The surface this nanobody covers on its target, a Toprim domain-containing protein, is mostly helical. One helical stretch presents alanine, isoleucine, tryptophan and phenylalanine beside an aspartate and a serine, while a nearby loop and the helix after it add more tryptophans and an arginine. Every structure here is computed, and every statement about binding is drawn from those models rather than from measurement.

Target sequence: MVSVFIVEGWNDDKQLKFTYPDKLETIVTNGTKWHWKIRDKIQAKLDEGKQVYILTDPDAPGQAIADWLKSFFPELVQIDVPKEKACCMTGKRMKYGVEYMSRKDIRDMIGHLID

Starting nanobody: QVQLVESGGGLVQAGGSLRLSCAASGRTSGIFLMGWFRQAQGKEREFVATILLPIGATYYTNSVKGRFTISRDDATNTVYLQMNSLKPEDTAIYYCAAVDPDSGPYYDDAGAVDYWGQGTQVTVSS

In silico complex, binder last:
Amino acid sequence: MVSVFIVEGWNDDKQLKFTYPDKLETIVTNGTKWHWKIRDKIQAKLDEGKQVYILTDPDAPGQAIADWLKSFFPELVQIDVPKEKACCMTGKRMKYGVEYMSRKDIRDMIGHLID
Amino acid sequence: QVQLVESGGGLVQAGGSLRLSCAASGRTSGIFLMGWFRQAQGKEREFVATILLPIGATYYTNSVKGRFTISRDDATNTVYLQMNSLKPEDTAIYYCAAVDPDSGPYYDDAGAVDYWGQGTQVTVSS
């Protein structure tokens, strides 16, 4: 049974699927504007009996998304994203996300959840 | 169909404390975020503190961390802002804000706010 990961952006999705082609699914929260369909997508995967994980950015906005998701779905497990391995300096600002993680670090983070 | 009523504002000396209250009425069962924004004269309305009601998670702007505490009383649908160690820079109109669940997890975005109170003046004298 394929695990489902909730991520913020399509670049996060791309990096996960690059690491694990055809081995996982994603739900992307900001690839379309935030709306009620995100809840329906999550419910559908849970109804299929799939394991669903929160894998949002390790920053304040990402934690707010995680908190909001847990308000609707208390059973969801949030994956601890190692902040120091998920960062990129762009100009004067540090950015965070799964999109900046190496494939090795992604495997270390979620490999035990992949068949 | 949600009404928000603030109270507790006033004049206080620097270093003092105030406690703001915001009572929600109407169709309150769907509100997910409540909290406070403020607007100083000549400035845009800015985020101060919000609480995610279902799980109690709290969010603060950096300039008030350690000085302000947001809390709630679910029995009365009331949110409080305890403001300690007040500074003249805290002088503003403080607005209660509430966000419906379908408006998303935008704890610090005035544009995402669905309901506003009328505001209460806080003035901190030196």

Residues are numbered sequentially along each chain, not by an antibody scheme. In the starting model, the binder's F32 in CDR1 lies against target W68, S71 and F72. CDR2 follows the target helix from A64 to S71, and CDR3 reaches from that helix across to target W34, W36 and R39. Each step mutates the running best, which at first is this starting design.

## Step 1: F32Y + P54R

F32Y in CDR1 and P54R in CDR2 together bring a large predicted loss. Beforehand, the binder's F32 rests on target W68, S71 and F72, and its P54 also meets S71. Afterward, the nanobody cannot be placed reliably. A hydroxyl may be unwelcome among the aromatic rings, or a long, charged arginine may fit poorly where proline sat, but the pair does not separate these possibilities. The starting design stays.

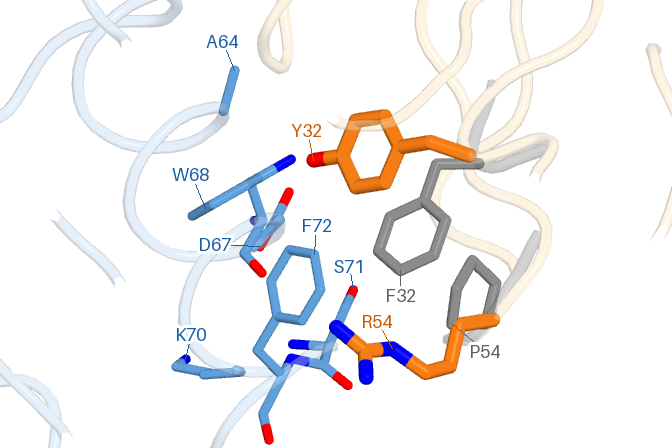
F32Y + P54R laid onto the earlier pose near target W68, S71 and F72, with old side chains gray, new ones orange and target residues blue. In every panel, a dashed line is a polar contact in that particular model; a bond that most other predictions lack is treated as absent in the text.

## Step 2: P101E

With P101E in CDR3, predicted affinity is much lower. The binder's proline sits against target F72, and its backbone makes a hydrogen bond to target W68. The glutamate keeps neither interaction and only grazes W68. In this model, then, a nonpolar contact gives way to a charge that forms no salt bridge, a plausible cost in this setting. The running best is unchanged.

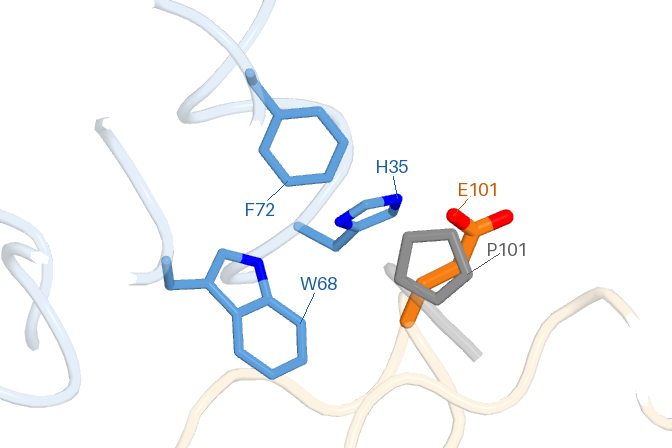
P101E with target H35, W68 and F72.

## Step 3: D102Q

D102Q, also in CDR3, is inferior by the score. The binder's aspartate leans on target W36 and forms a salt bridge with target R39. Glutamine still reaches W36 but, being neutral, gives up the salt bridge, and the backbone hydrogen bond from binder P101 to target W68 disappears too. This suggests that a negative charge near R39 is useful, and D102 is retained.

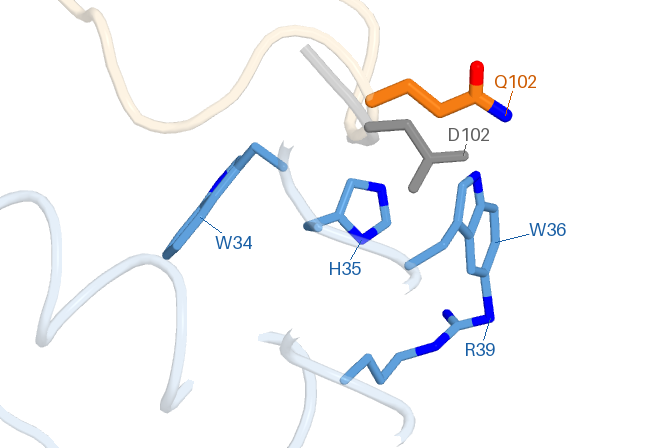
D102Q beside target W34, H35, W36 and R39.

## Step 4: A57V + Y107G

Combining A57V in CDR2 with Y107G in CDR3 produces a large predicted loss. In the running best, binder A57 only brushes target D67, while binder Y107 covers target A64. The variant has no dependable docked arrangement. Glycine removes an entire ring from that small helical residue and may loosen the loop, though the branched valine could also contribute. Neither mutation is kept.

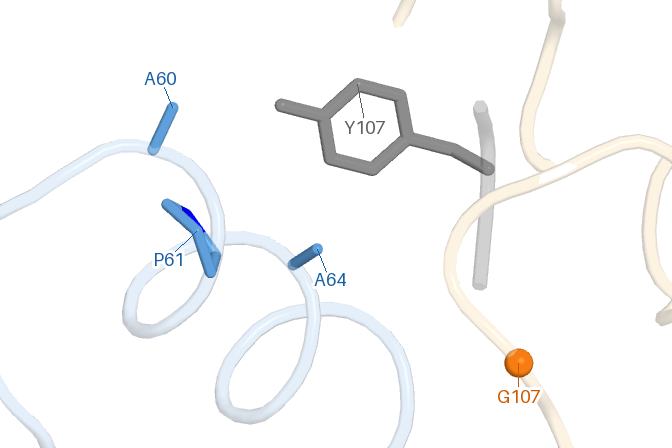
Y107G superimposed on the earlier pose, with target A60, P61 and A64.

## Step 5: F32M

F32M in CDR1 gives a predicted gain. Methionine keeps the phenylalanine's contacts with target W68 and F72 but no longer rests on target S71. Elsewhere, binder P101 loses its backbone hydrogen bond to W68. Since contacts are only lost, they do not explain the improvement; one possibility is that a flexible nonpolar chain settles against the two target rings more comfortably than a rigid ring does. The F32M design becomes the running best.

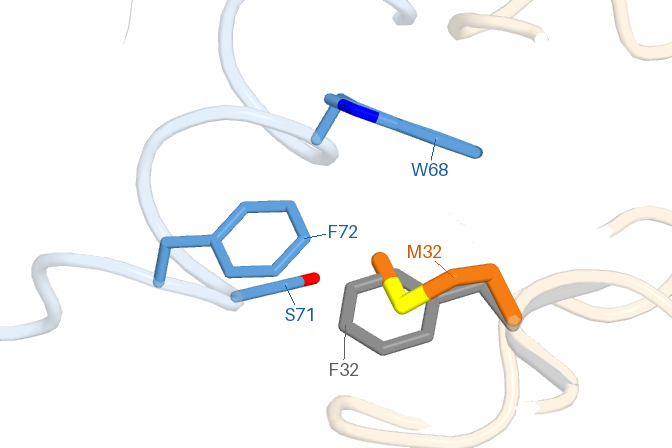
F32M with target W68, S71 and F72.

## Step 6: V99R

Adding V99R in CDR3 makes the design far inferior by the score. The binder's valine has only marginal contact with target W68, and with arginine there the model finds no convincing placement. So little direct contact is at stake that the cause may lie in accommodating a long, positively charged side chain near the base of the loop. The running best still carries F32M alone.

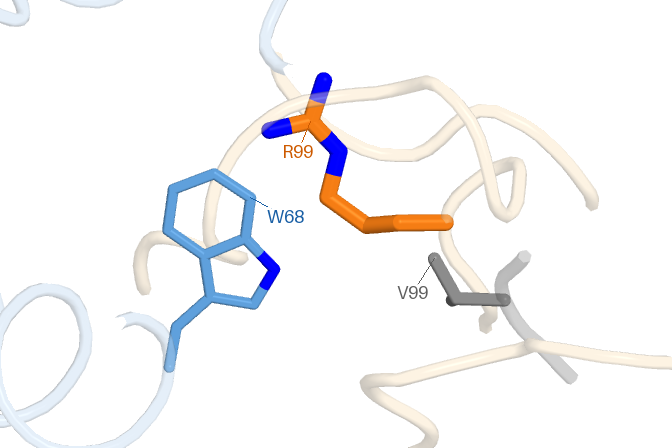
V99R next to target W68.

## Step 7: I55V + G104A

Predicted affinity is much lower for I55V + G104A, in CDR2 and CDR3 respectively. Binder I55 normally lies across target D67 and S71, and binder G104 passes lightly by target W34 and W68. Although each mutation changes just one carbon, the variant's position on the target becomes uncertain. Valine may fall short of the helix, or alanine may disturb a turn that needs glycine. Both are dropped.

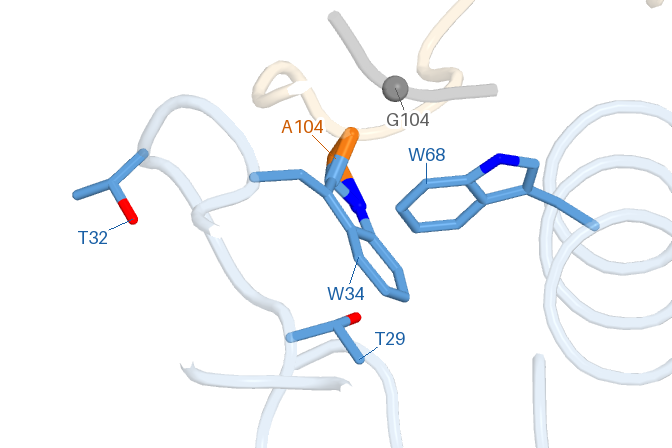
G104A among target T29, T32, W34 and W68.

## Step 8: L52S + P105L

L52S in CDR2 plus P105L in CDR3 is a large predicted loss. Both original residues are central: binder L52 presses against target D67 and W68, and binder P105 nestles among target W34, I65 and W68. No trustworthy complex emerges for the variant. Serine takes away nonpolar surface while leucine replaces a compact, rigid ring, and either could spoil the fit around W68. The pair is set aside.

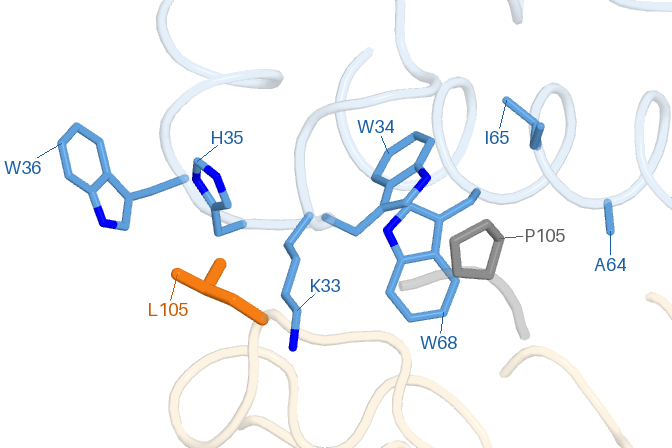
P105L laid onto the earlier pose, with target residues including W34, I65 and W68.

## Step 9: G104K

G104K alone, in CDR3, is far inferior by the score. The binder's glycine makes only glancing contact with target W34 and W68, yet the lysine variant fails to dock with any certainty. The position may need glycine's small size or backbone freedom, or may not tolerate a charge beside the tryptophans. This makes G104A a plausible contributor in step 7 without proving it. Glycine stays.

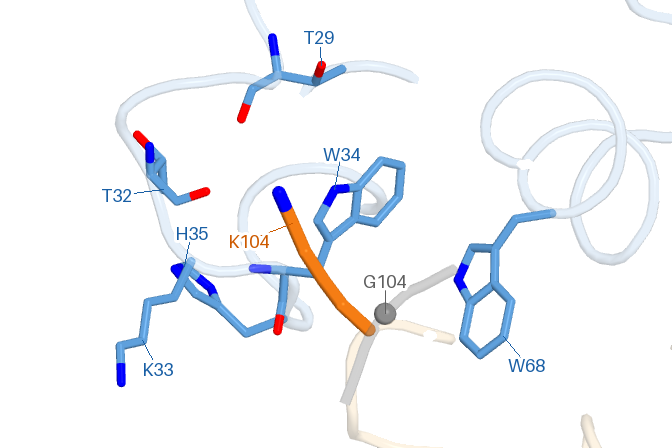
G104K overlaid on the earlier pose near target K33, W34, H35 and W68.

## Step 10: Y107F

For Y107F in CDR3, predicted affinity is much lower. The binder's tyrosine lies on target A64, and removing just its hydroxyl leaves the binding geometry unresolved. The contacts do not explain this, since phenylalanine could in principle offer the same packing. The hydroxyl may help organize the binder's own loop. Y107 remains in the running best.

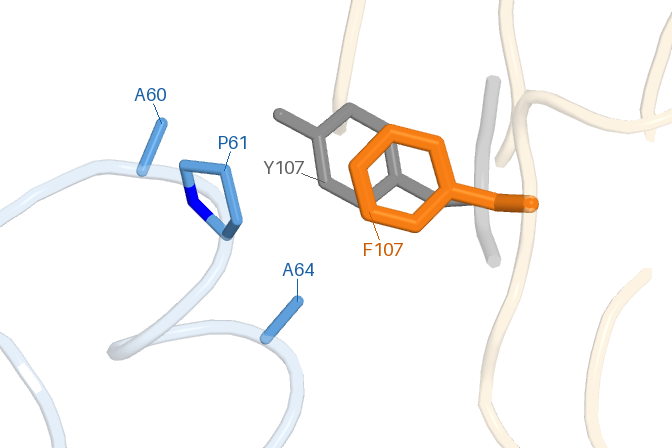
Y107F with target A60, P61 and A64.

## Step 11: P105H + Y106F

The neighboring CDR3 mutations P105H + Y106F cause a large predicted loss. Binder P105 fits among target W34, I65 and W68, with binder Y106 also against W34, and the variant offers no reliable contacts to compare. Histidine is bigger and more polar than proline, which may suit this nonpolar site badly, but the lost tyrosine hydroxyl cannot be excluded. Neither is carried forward.

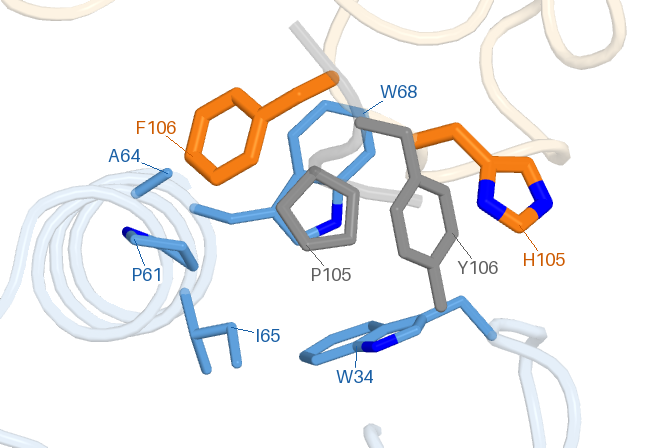
P105H + Y106F placed on the earlier pose, with target W34, P61, A64, I65 and W68.

## Step 12: L52V + D102I

L52V in CDR2 with D102I in CDR3 proves far inferior by the score. In the running best, binder L52 contacts target D67 and W68, and binder D102 pairs with target R39. The mutated nanobody has no well-defined placement. Isoleucine cannot form the salt bridge, which echoes step 3, but the shorter valine may also lose its reach to the helix. The F32M design stands.

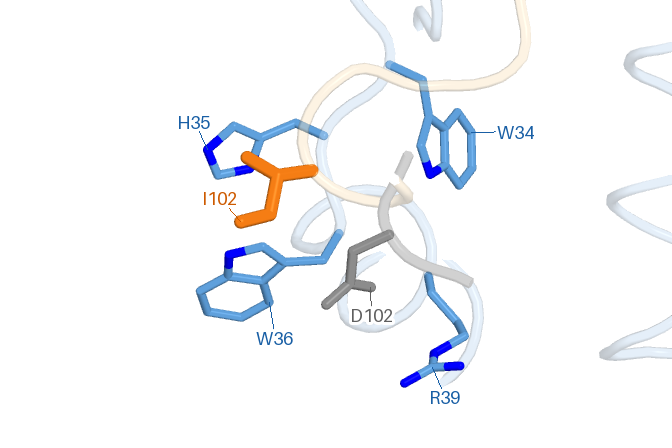
D102I near target W34, H35, W36 and R39.

## Step 13: L52Q + S103E

L52Q in CDR2 and S103E in CDR3 leave predicted affinity much lower. Binder L52 sits on target D67 and W68, whereas binder S103 just skims target W34; after mutation, the modelled complex is too uncertain to read. Glutamine puts a polar amide where leucine meets a tryptophan, and glutamate adds bulk and charge to the loop. Serine, valine and glutamine at position 52 all appear in losing pairs, which hints at a need for leucine without isolating it. The variant is discarded.

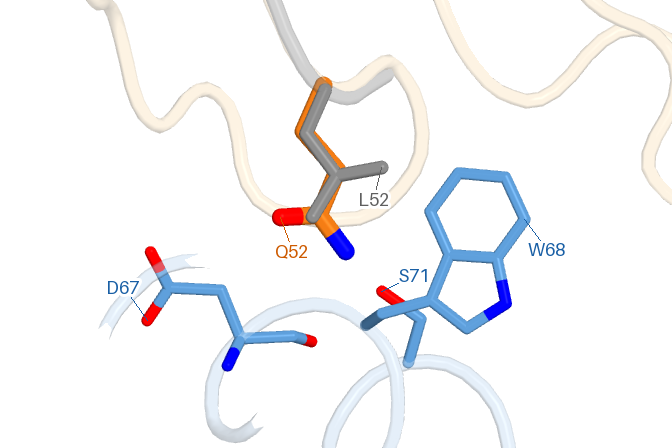
L52Q superimposed on the earlier pose beside target D67, W68 and S71.

## Step 14: P101D + P105Y

P101D + P105Y replaces both CDR3 prolines, at a large predicted loss. Before the change, binder P101 touches target F72 and binder P105 lies among target W34, I65 and W68. After it, no credible docking remains. Tyrosine may be too large for the space, and removing two prolines may let the loop lose its shape. The running best does not change.

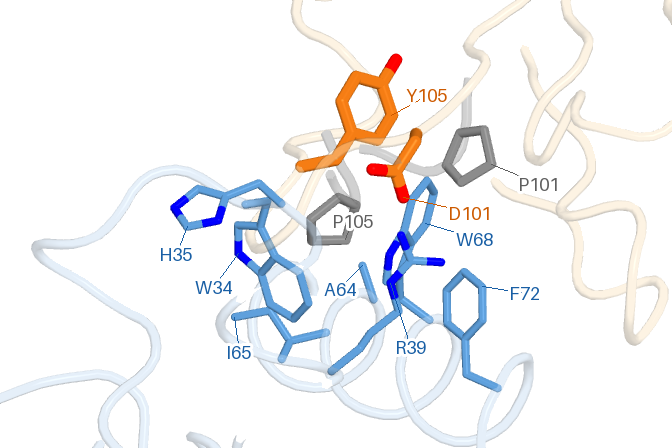
P101D + P105Y laid onto the earlier pose, with target residues including W34, R39, W68 and F72.

## Step 15: P101L + P105L

With P101L + P105L at the same CDR3 positions, the design is far inferior by the score. The prolines' contacts with target F72 and with target W34, I65 and W68 give way to an unsettled model. Leucine preserves nonpolar character, so hydrophobicity alone appears insufficient; shape or backbone restraint probably matters at one or both positions. These mutations are not adopted.

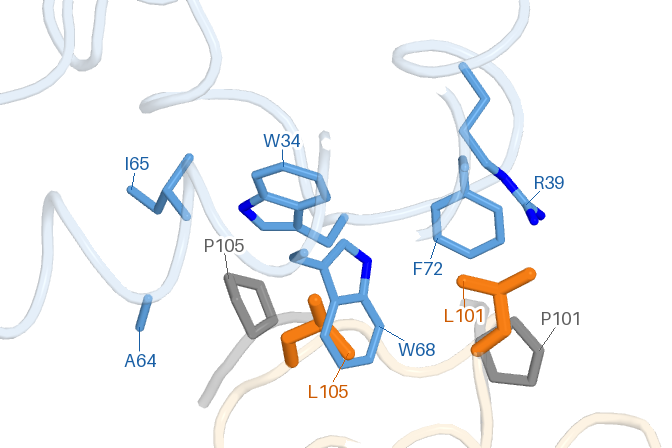
P101L + P105L overlaid on the earlier pose near target W34, R39, I65, W68 and F72.

## Step 16: P105M + Y106W

P105M + Y106W in CDR3 yields much lower predicted affinity. Binder P105 and Y106 share target W34, with the proline also against target I65 and W68, and enlarging both leaves the nanobody without a dependable position. Crowding is a reasonable guess. Leucine, histidine, tyrosine and methionine at 105 all accompany large predicted losses, though always alongside another mutation. The running best again holds.

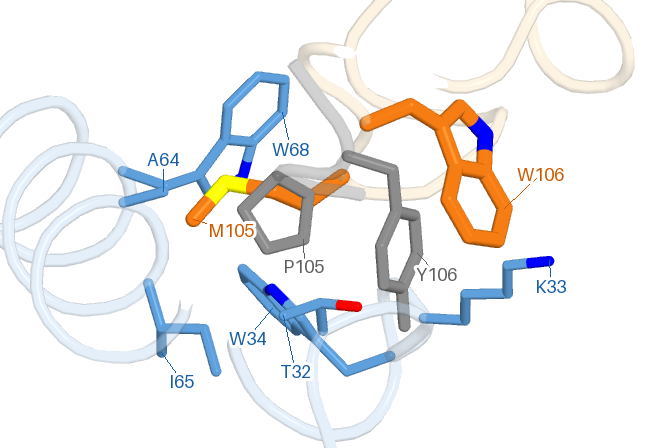
P105M + Y106W with target residues including W34, A64, I65 and W68.

## Step 17: V99R + P101E

V99R + P101E in CDR3 is superior by the score. Binder E101 keeps the proline's contact with target F72 and also lies along target R39, forming a salt bridge with it. Binder R99 has no consistent target contact, where valine had brushed W68. Elsewhere, binder Y106 gains contact with target I65, and binder Y59 no longer rests on target A64. Both mutations join F32M in the running best.

Separately, each gives a large predicted loss: P101E on the starting design in step 2, and V99R on the F32M design in step 6. Arginine may balance the added charge or shape the loop so that glutamate can reach R39. However, P101E is never tried with F32M alone, so the methionine could be what changes its behavior, and neither new mutation can take sole credit.

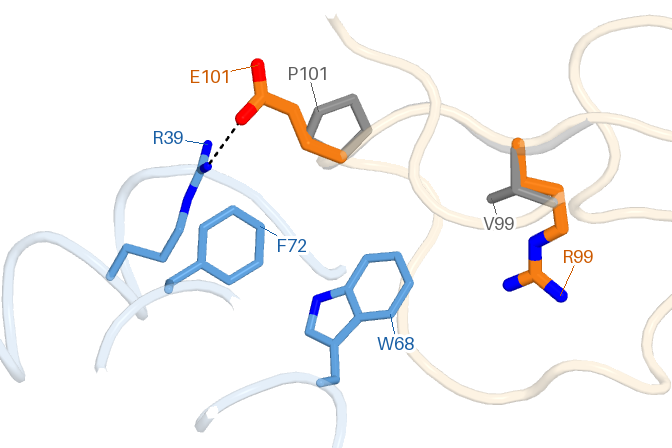
V99R + P101E with target R39, W68 and F72.

## The resulting design

The overall best is F32M + V99R + P101E. It is far superior to the starting design by the score, and its interface is predicted with confidence.

Final nanobody: QVQLVESGGGLVQAGGSLRLSCAASGRTSGIMLMGWFRQAQGKEREFVATILLPIGATYYTNSVKGRFTISRDDATNTVYLQMNSLKPEDTAIYYCAARDEDSGPYYDDAGAVDYWGQGTQVTVSS

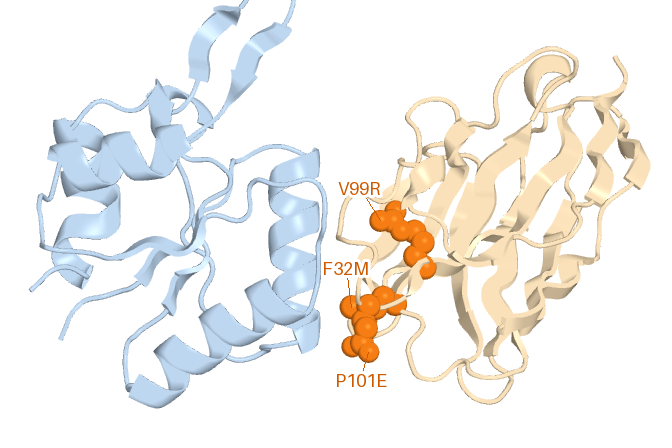
The whole final complex, with the target pale blue, the binder pale orange and the side chains that differ from the start as orange spheres.

## What this target wants

The predictions favor closely fitted nonpolar side chains around target W68, supplied in the final model by the binder's M32, L33, L52 and P105. At position 32, which also meets target F72, methionine is preferred to phenylalanine. Along the same helix, binder P54 and I55 cover target S71, binder Y59 hydrogen bonds to target D67, and binder Y106 and Y107 rest on target I65 and A64 respectively.

They also favor acidic side chains that can reach target R39. Binder D102 and E101 both form salt bridges there, but the support for E101 comes only in the company of M32 and R99, so the three are best carried together.

The predictions disfavor neutralizing binder D102, removing the hydroxyl of Y107, putting lysine at G104, or introducing R99 without E101. On the weaker evidence of paired mutations, they also argue against shorter or polar residues at L52 and larger ones at P105. The favored binder keeps glycine and proline at 104 and 105 beside the target's tryptophans, follows them with tyrosines on the helix, and directs its negative charge toward target R39.